Interviewer: How does an antibody grip a surface where greasy side chains and exposed backbone lie beside polar and charged groups? That is the problem at this site on a DUF3343 domain-containing protein from Heliomicrobium.

The target sequence is: MITFLSPQEAMAAEDRLKAETICCLVVPTPRELGEGCGLSIRIFPGDVERCRGVLGKGSIKARFYAWNGQTAHWREIFGEKPLHLLPGREKC

The starting Fv, numbered sequentially along each chain, is: VH: EVQLVESGPGLVQPSQSLSITCTVSGFSLSDYPVHWVRQSPGKGLEWLGVILTNGFTFYNAAFISRLSITKDNSKSQVFFKMNSLQPNDTAVYYCDRPSKGGFYIEYWGQGTLVTVSA VL: DVLMTQSPLSLPVSLGDQASISCRSSQTLLLSGGSSALEWYLQKPGQSPKLLIYKASNRAYGVPDRFSGSGSGTDFTLKISRVEAEDLGVYYCFQTFQLPLTFGGGTKLEIK

Structure prediction before any mutation:
Amino acid sequence: MITFLSPQEAMAAEDRLKAETICCLVVPTPRELGEGCGLSIRIFPGDVERCRGVLGKGSIKARFYAWNGQTAHWREIFGEKPLHLLPGREKC
Amino acid sequence: EVQLVESGPGLVQPSQSLSITCTVSGFSLSDYPVHWVRQSPGKGLEWLGVILTNGFTFYNAAFISRLSITKDNSKSQVFFKMNSLQPNDTAVYYCDRPSKGGFYIEYWGQGTLVTVSA
Amino acid sequence: DVLMTQSPLSLPVSLGDQASISCRSSQTLLLSGGSSALEWYLQKPGQSPKLLIYKASNRAYGVPDRFSGSGSGTDFTLKISRVEAEDLGVYYCFQTFQLPLTFGGGTKLEIK
């Protein structure tokens, strides 16, 4: 999950990610990650570092979160290590 | 040529529902969100909501209890429904297309006047 | 909600004059890339609004260079260097920084 300061930045991010052929989906920001309605982007965990690069080139401030199914919470993740994923991503 | 054309009832009785169809051409609803805006003498320009390419909607909190936006991509149509109209809902209603990769309105529909009689 | 305040409400001018229209937001519109989420629209009599300026200072396609936008954060200005008859109408500022998206009250540019 990628979160943004404004809807304008979220839409700009989606455009850039789609231009790089990265699978992404604009969704309402989860309540846990912010007050009220906001725009966020869902991505596959394996695309996190690629997304950081694309958004960094665009000077788009964003925060990255991973879902923890055990705790049912989002946790902020930083660009220190890639998530290891099996092949066979789900459909966008 | 990008075009948006609103088609509405013109006149609505108080407490009734408003339905407006926006027919778009020159772009695909799978590629662009559609915003809804109204213009009235009393309140000027008001943003009502947006439907995203994936079908998610965001509504102005002042209207969220009575507003529904849906679409049919295959028909190039966006549907606006607002319940419980009152005389102060009299306005010109627009459907609008934003910029690519942005959220600011780039193209406006022609607008349709909706009058809520007393 | 972000309140957008325009001044003046009415601006009478002679053709060829310079015009200056102010817009102020109740909170910053500054984006992370350094631009501001503010647009300017012109609504001519009997027409839908048309985009003039996006991100505070960028002219939309086909907009004459006599139109210029400036400002950042909360204070913005639209200038018209030499007013022509086709420039008459109501000017609106608009913010896309926060939902709900909000418009200014408008500034009517009219002949003196």

Designer: It has to cover the nonpolar patches while giving buried polar groups partners. All structures and binding effects here come from prediction, with none measured at the bench.

Interviewer: What happens with VH Phe56Tyr, VH Gly101Ala and VL Ser32Arg together?

Designer: They are predicted to weaken binding greatly, and no reliable pose emerges. Originally, VH Phe56 lies against target Val27 and Pro28, VH Gly101 hydrogen-bonds backbone to backbone with target Ala12, and VL Ser32 bonds to target Glu9 and the backbone of Ser59 and Lys61. Any of the mutations could be responsible, so the starting design remains our template.

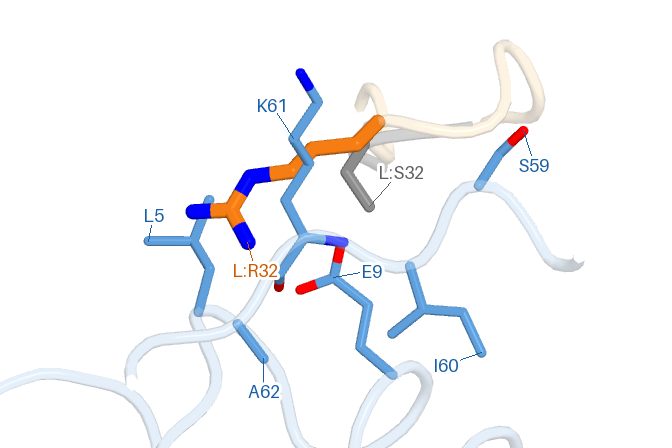
VL Ser32Arg near target Glu9, Ser59 and Lys61, with the old side chain gray, the new one orange and target residues blue. These views use one predicted model apiece and draw its polar contacts as dashes; the text goes by what most predictions agree on, which may be fewer bonds.

Interviewer: And VH Gly102His, in CDR-H3?

Designer: The modelled interaction gets stronger. Glycine only grazes target Gln8 and Met11, whereas histidine rests against Gln8 and hydrogen-bonds to it. A polar ring plausibly suits that amide by offering both surface and a bonding partner. This variant becomes the template.

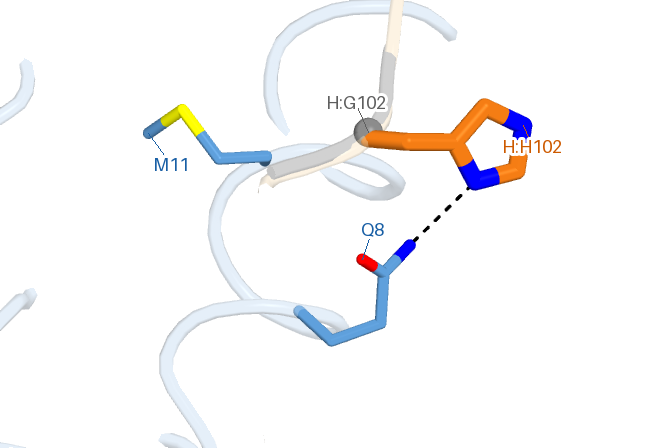
VH Gly102His with target Gln8 and Met11.

Interviewer: Suppose we add VH Gly101Leu, VH Tyr104Asp and VL Ser32Arg.

Designer: That is predicted to weaken binding sharply, leaving no trustworthy pose. It alters the glycine bonded to target Ala12, a tyrosine skimming target Gln8 and the serine bonded to target Glu9. Their effects cannot be separated, and the template stays.

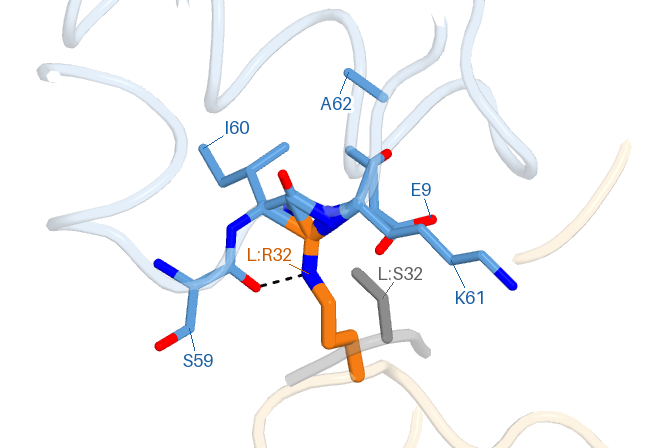
VL Ser32Arg beside target Glu9, Ser59, Ile60 and Lys61.

Interviewer: What about VL Leu99Trp alone, in CDR-L3?

Designer: The modelled interaction gets much weaker, and the placement becomes uncertain. Leucine sits against Pro7 in a target helix, where an indole may be too bulky. Leucine is kept.

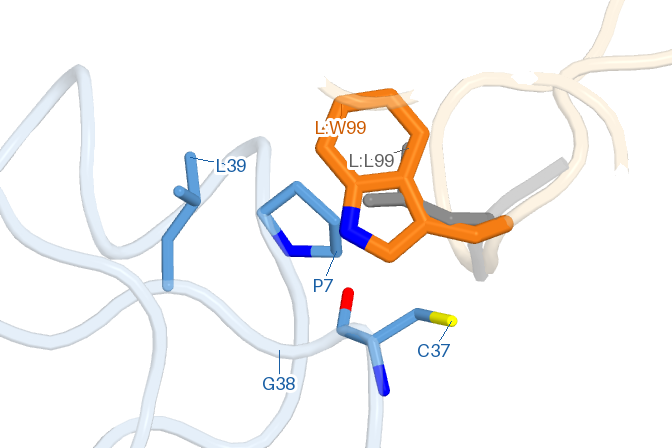
VL Leu99Trp with target Pro7, Cys37, Gly38 and Leu39.

Interviewer: How does VH Asn54Leu, in CDR-H2, fare?

Designer: It is predicted to strengthen binding and joins the template. Asparagine touches Leu25 on a target strand and hydrogen-bonds to the Val26 backbone. Leucine gives up that bond but keeps the Leu25 contact, so a better nonpolar match may outweigh the loss. Nearby, VH Leu52 trades target Val26 for Leu39, and VH Phe58 gains target Gly38.

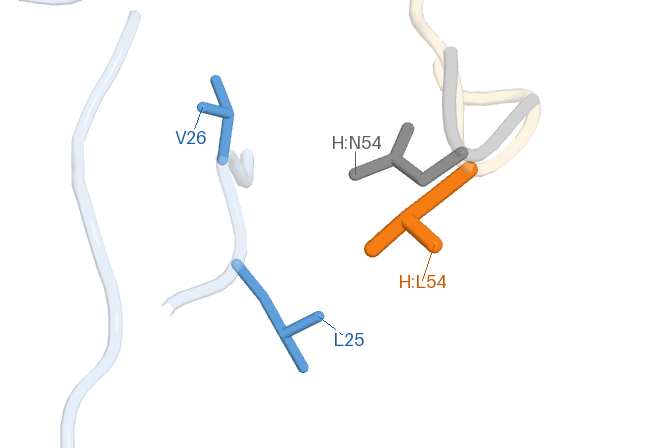
VH Asn54Leu beside target Leu25 and Val26.

Interviewer: What does VH Tyr104Gln do?

Designer: The modelled interaction gets far weaker, so tyrosine stays. Both residues merely brush target Gln8, which explains little. Elsewhere some contacts form, but VL Ser32 and VL Thr96 lose hydrogen bonds to target Ser59 and Ser6, respectively. Perhaps tyrosine supports the arrangement of the binding loops.

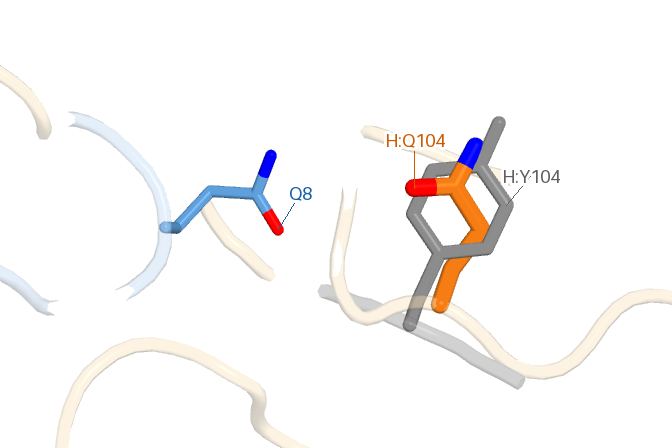
VH Tyr104Gln near target Gln8.

Interviewer: And VH Phe58Leu?

Designer: This mutation is predicted to weaken binding and is dropped. Phenylalanine covers target Pro28, Gly38 and Leu39, while leucine keeps Pro28 and Leu39 and exchanges Gly38 for Cys37. A flat ring probably fits this patch more closely.

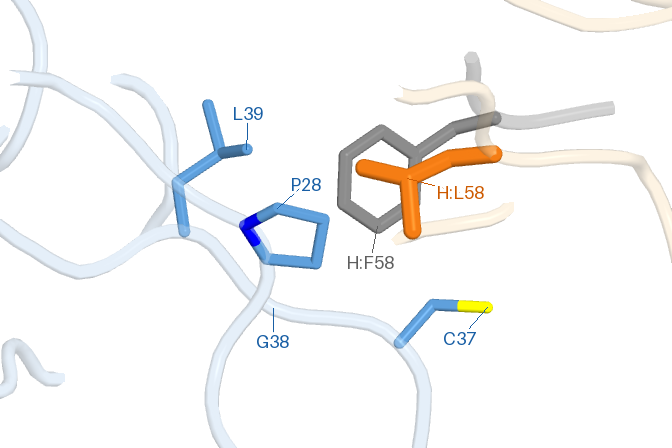
VH Phe58Leu among target Pro28, Cys37, Gly38 and Leu39.

Interviewer: Take VH Phe56Tyr, VL Leu31Asn and VL Leu99Trp together.

Designer: The modelled interaction gets much weaker, with no dependable pose, and the template stands. The variant adds polarity where VH Phe56 meets target Val27 and Pro28, and where VL Leu31 meets target Gln8 and Glu9. The tryptophan is damaging alone, so we learn little about its companions.

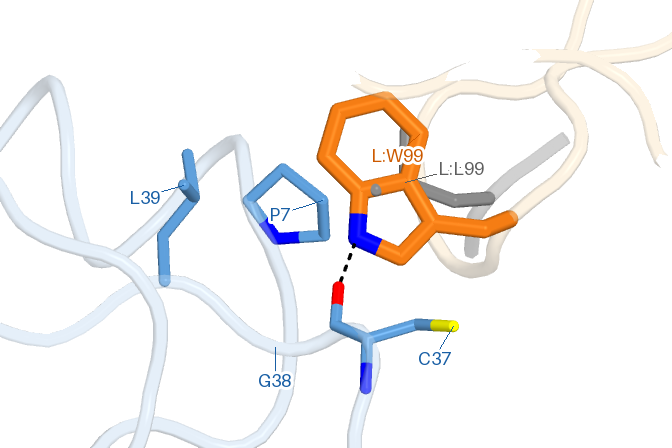
VL Leu99Trp near target Pro7 and Cys37 to Leu39.

Interviewer: What about VL Ser32Lys, in CDR-L1?

Designer: It is predicted to weaken binding severely, and the complex has no convincing arrangement. Lysine might seem a natural partner for target Glu9, but serine already bonds to that residue and to the backbone of target Ser59 and Lys61. A long cation probably cannot reproduce that compact network, and Lys61 could repel it. Serine stays.

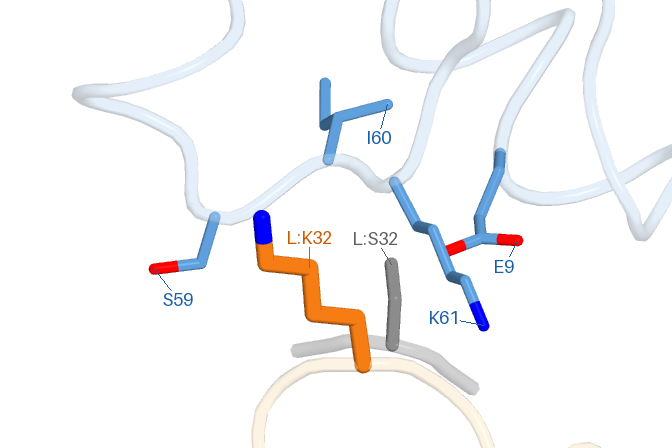
VL Ser32Lys with target Glu9, Ser59, Ile60 and Lys61.

Interviewer: How does VL Leu99Trp behave now that the template carries VH Leu54?

Designer: Again the modelled interaction gets far weaker, and leucine is retained. This time there is a pose: tryptophan keeps target Pro7, reaches Leu39 and hydrogen-bonds to the Cys37 backbone, while VH Leu52 loses target Leu39. The added contacts don't explain the decline, though crowding might.

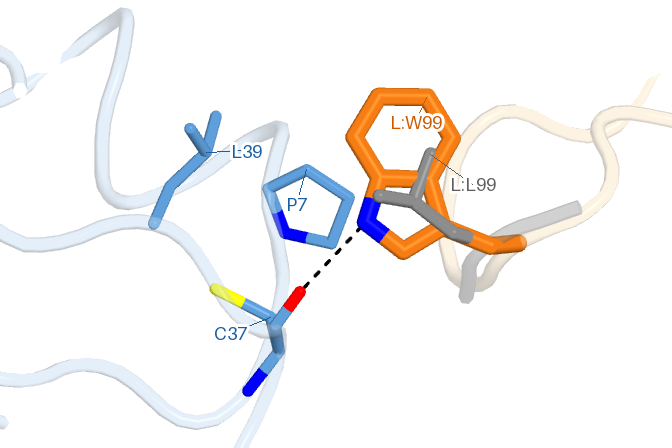
VL Leu99Trp with target Pro7, Cys37 and Leu39.

Interviewer: And VL Lys55Trp, in CDR-L2?

Designer: It is predicted to weaken binding, so lysine remains. Either side chain lies against target Gln8, and the contacts offer no clear reason. A flexible, charged residue may suit those polar surroundings better.

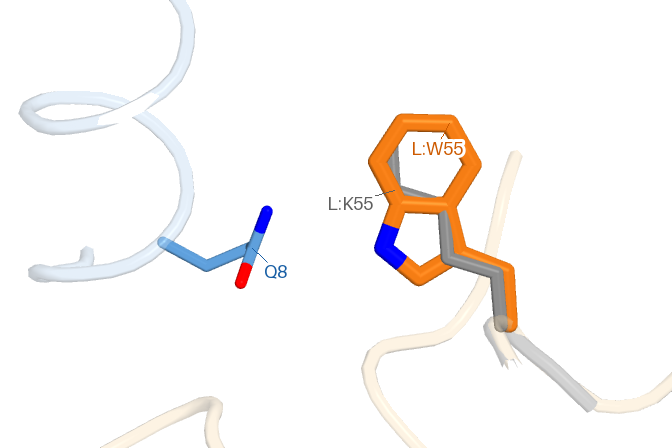
VL Lys55Trp beside target Gln8.

Interviewer: What comes of combining VH Phe56Arg, VH Phe103Leu and VL Leu99Asn?

Designer: The modelled interaction gets much weaker, without a credible pose, and none is adopted. In the template, VH Phe103 nestles against target Pro7, Met11 and Leu39, its backbone bonded to Gln8. Shrinking it while making the other two positions polar plausibly erodes the hydrophobic contact, but no single mutation can be blamed.

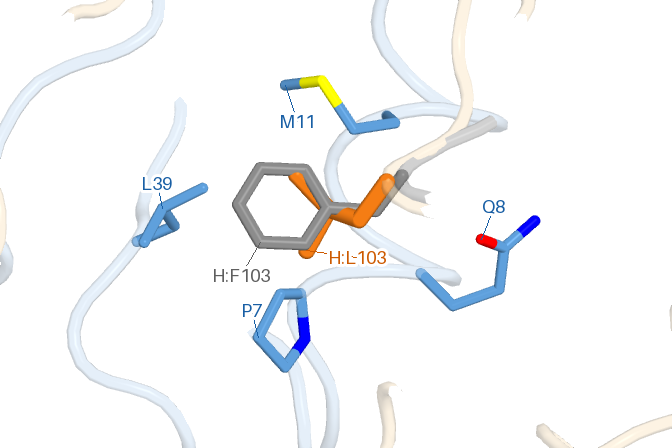
VH Phe103Leu, laid onto the earlier design's pose, with target Pro7, Gln8, Met11 and Leu39.

Interviewer: What about VH Gly101Ile by itself?

Designer: That is predicted to weaken binding greatly, and the pose becomes unreliable. Glycine brings its backbone close enough to bond with target Ala12. A side chain may obstruct that approach or distort the loop, which would also fit the alanine and leucine variants. We keep glycine.

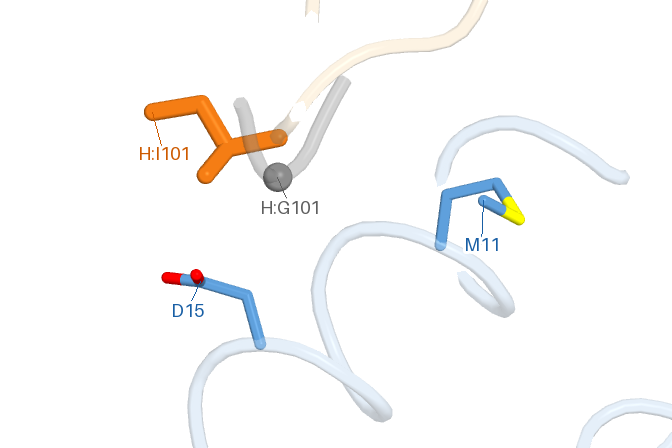
VH Gly101Ile near target Met11 and Asp15.

Interviewer: And VL Leu31Lys?

Designer: The modelled interaction gets far weaker, with no well-defined placement, so leucine stays. It lies along target Gln8 and Glu9, perhaps covering their nonpolar stems. A nearby acid is apparently not reason enough to introduce a positive charge.

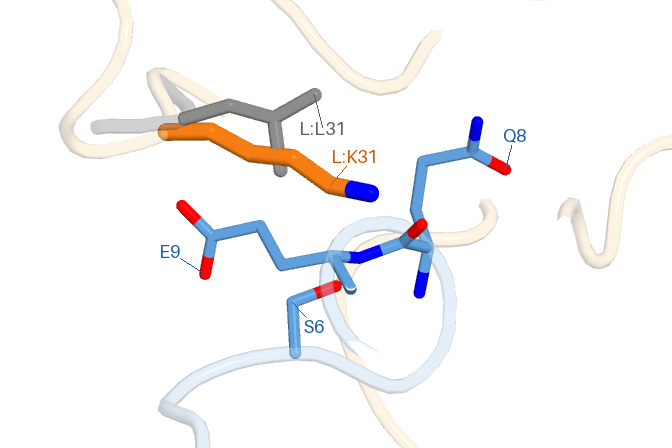
VL Leu31Lys, laid onto the earlier design's pose, with target Ser6, Gln8 and Glu9.

Interviewer: What does VH His102Ser do?

Designer: It is predicted to weaken binding. Serine still hydrogen-bonds to target Gln8 but loses histidine's packing against it. That suggests the ring's surface matters beyond the bond, and histidine is kept.

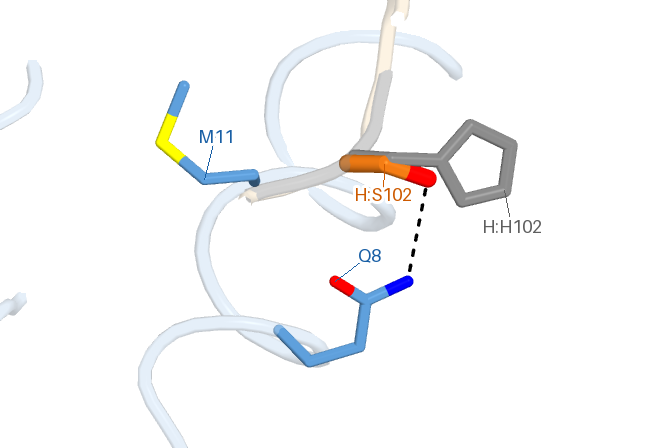
VH His102Ser with target Gln8 and Met11.

Interviewer: How about Gly33Asp, Thr96His and Leu99Met, all in VL?

Designer: Together they make the modelled interaction stronger, and all enter the template. VL Thr96 bonds through its backbone to target Ser6, whereas histidine leans on target Gln8 and hydrogen-bonds to it. Methionine preserves the target Pro7 contact, and aspartate only skims target Gly58 and Ser59. VH Gly101 also gains a backbone bond to Gln8. Fuller engagement of Gln8 is a plausible reason, but no mutation is isolated.

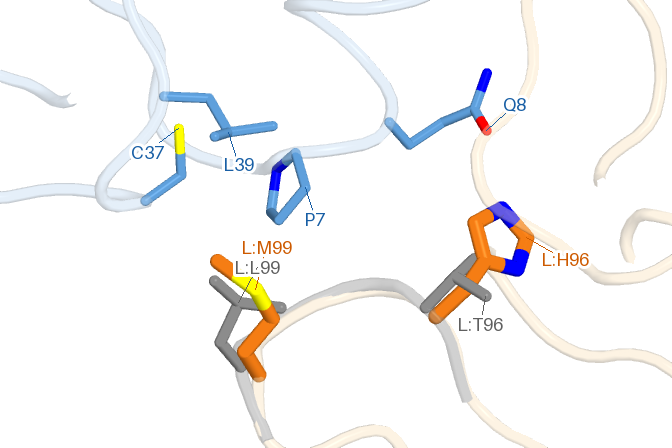
VL Thr96His and VL Leu99Met with target Pro7, Gln8, Cys37 and Leu39.

Interviewer: And VH Leu54Trp?

Designer: It is predicted to weaken binding substantially and is discarded. Tryptophan extends from target Leu25 to Val27 and Pro28 and bonds to the Val26 backbone. However, VH Phe56 loses target Val27 and VL Met99 loses target Pro7, so the large ring may displace useful neighbours.

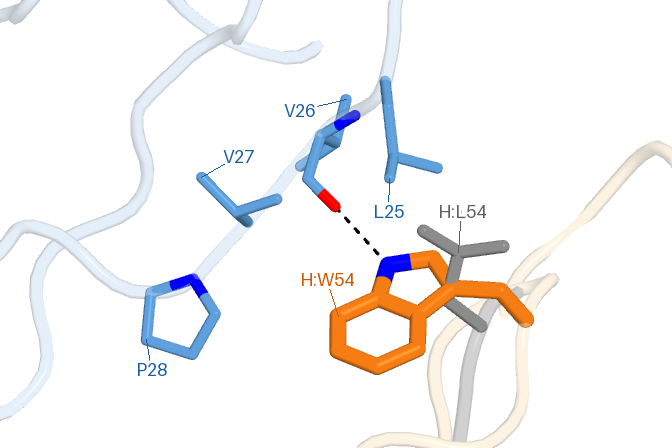
VH Leu54Trp along target Leu25, Val26, Val27 and Pro28.

Interviewer: Which design comes out best overall?

Designer: The template carrying VH Asn54Leu and Gly102His with VL Gly33Asp, Thr96His and Leu99Met. Its interface is confidently modelled, and its predicted binding is far stronger than the starting design's.

Its sequence is: VH: EVQLVESGPGLVQPSQSLSITCTVSGFSLSDYPVHWVRQSPGKGLEWLGVILTLGFTFYNAAFISRLSITKDNSKSQVFFKMNSLQPNDTAVYYCDRPSKGHFYIEYWGQGTLVTVSA VL: DVLMTQSPLSLPVSLGDQASISCRSSQTLLLSDGSSALEWYLQKPGQSPKLLIYKASNRAYGVPDRFSGSGSGTDFTLKISRVEAEDLGVYYCFQHFQMPLTFGGGTKLEIK

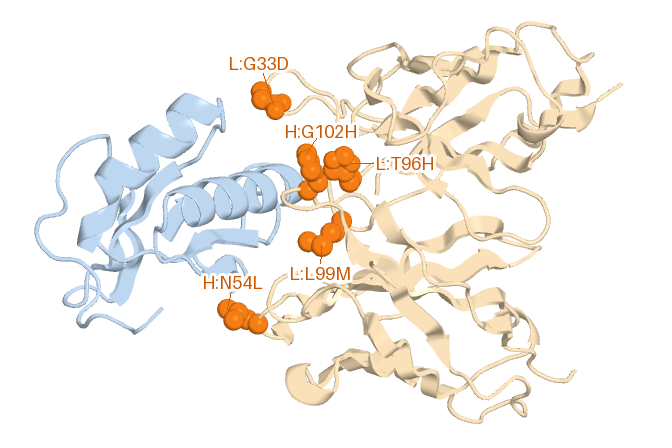
The whole final complex, with the target pale blue, the binder pale orange and side chains that differ from the start as orange spheres.

Interviewer: So what does this target want from a binder?

Designer: The predictions favor fitted nonpolar contacts alongside well-partnered polar groups. VH Leu54, Phe56 and Phe58 cover the target's Leu25 to Pro28 strand and Leu39, while VH Phe103 and VL Met99 meet target Pro7. Target Gln8 is best served by packing plus hydrogen bonding, supplied by VH His102 and, with less certain benefit, VL His96. VH Lys100 keeps a salt bridge to target Asp15, though it is never varied.

They also favor glycine at VH 101, small polar serine at VL 32, leucine at VL 31 and aromatic rings at VH 58 and 104. Avoid lysine at VL 31 or 32 despite target Glu9, and tryptophan at VH 54, VL 55 or VL 99, even where it adds contacts.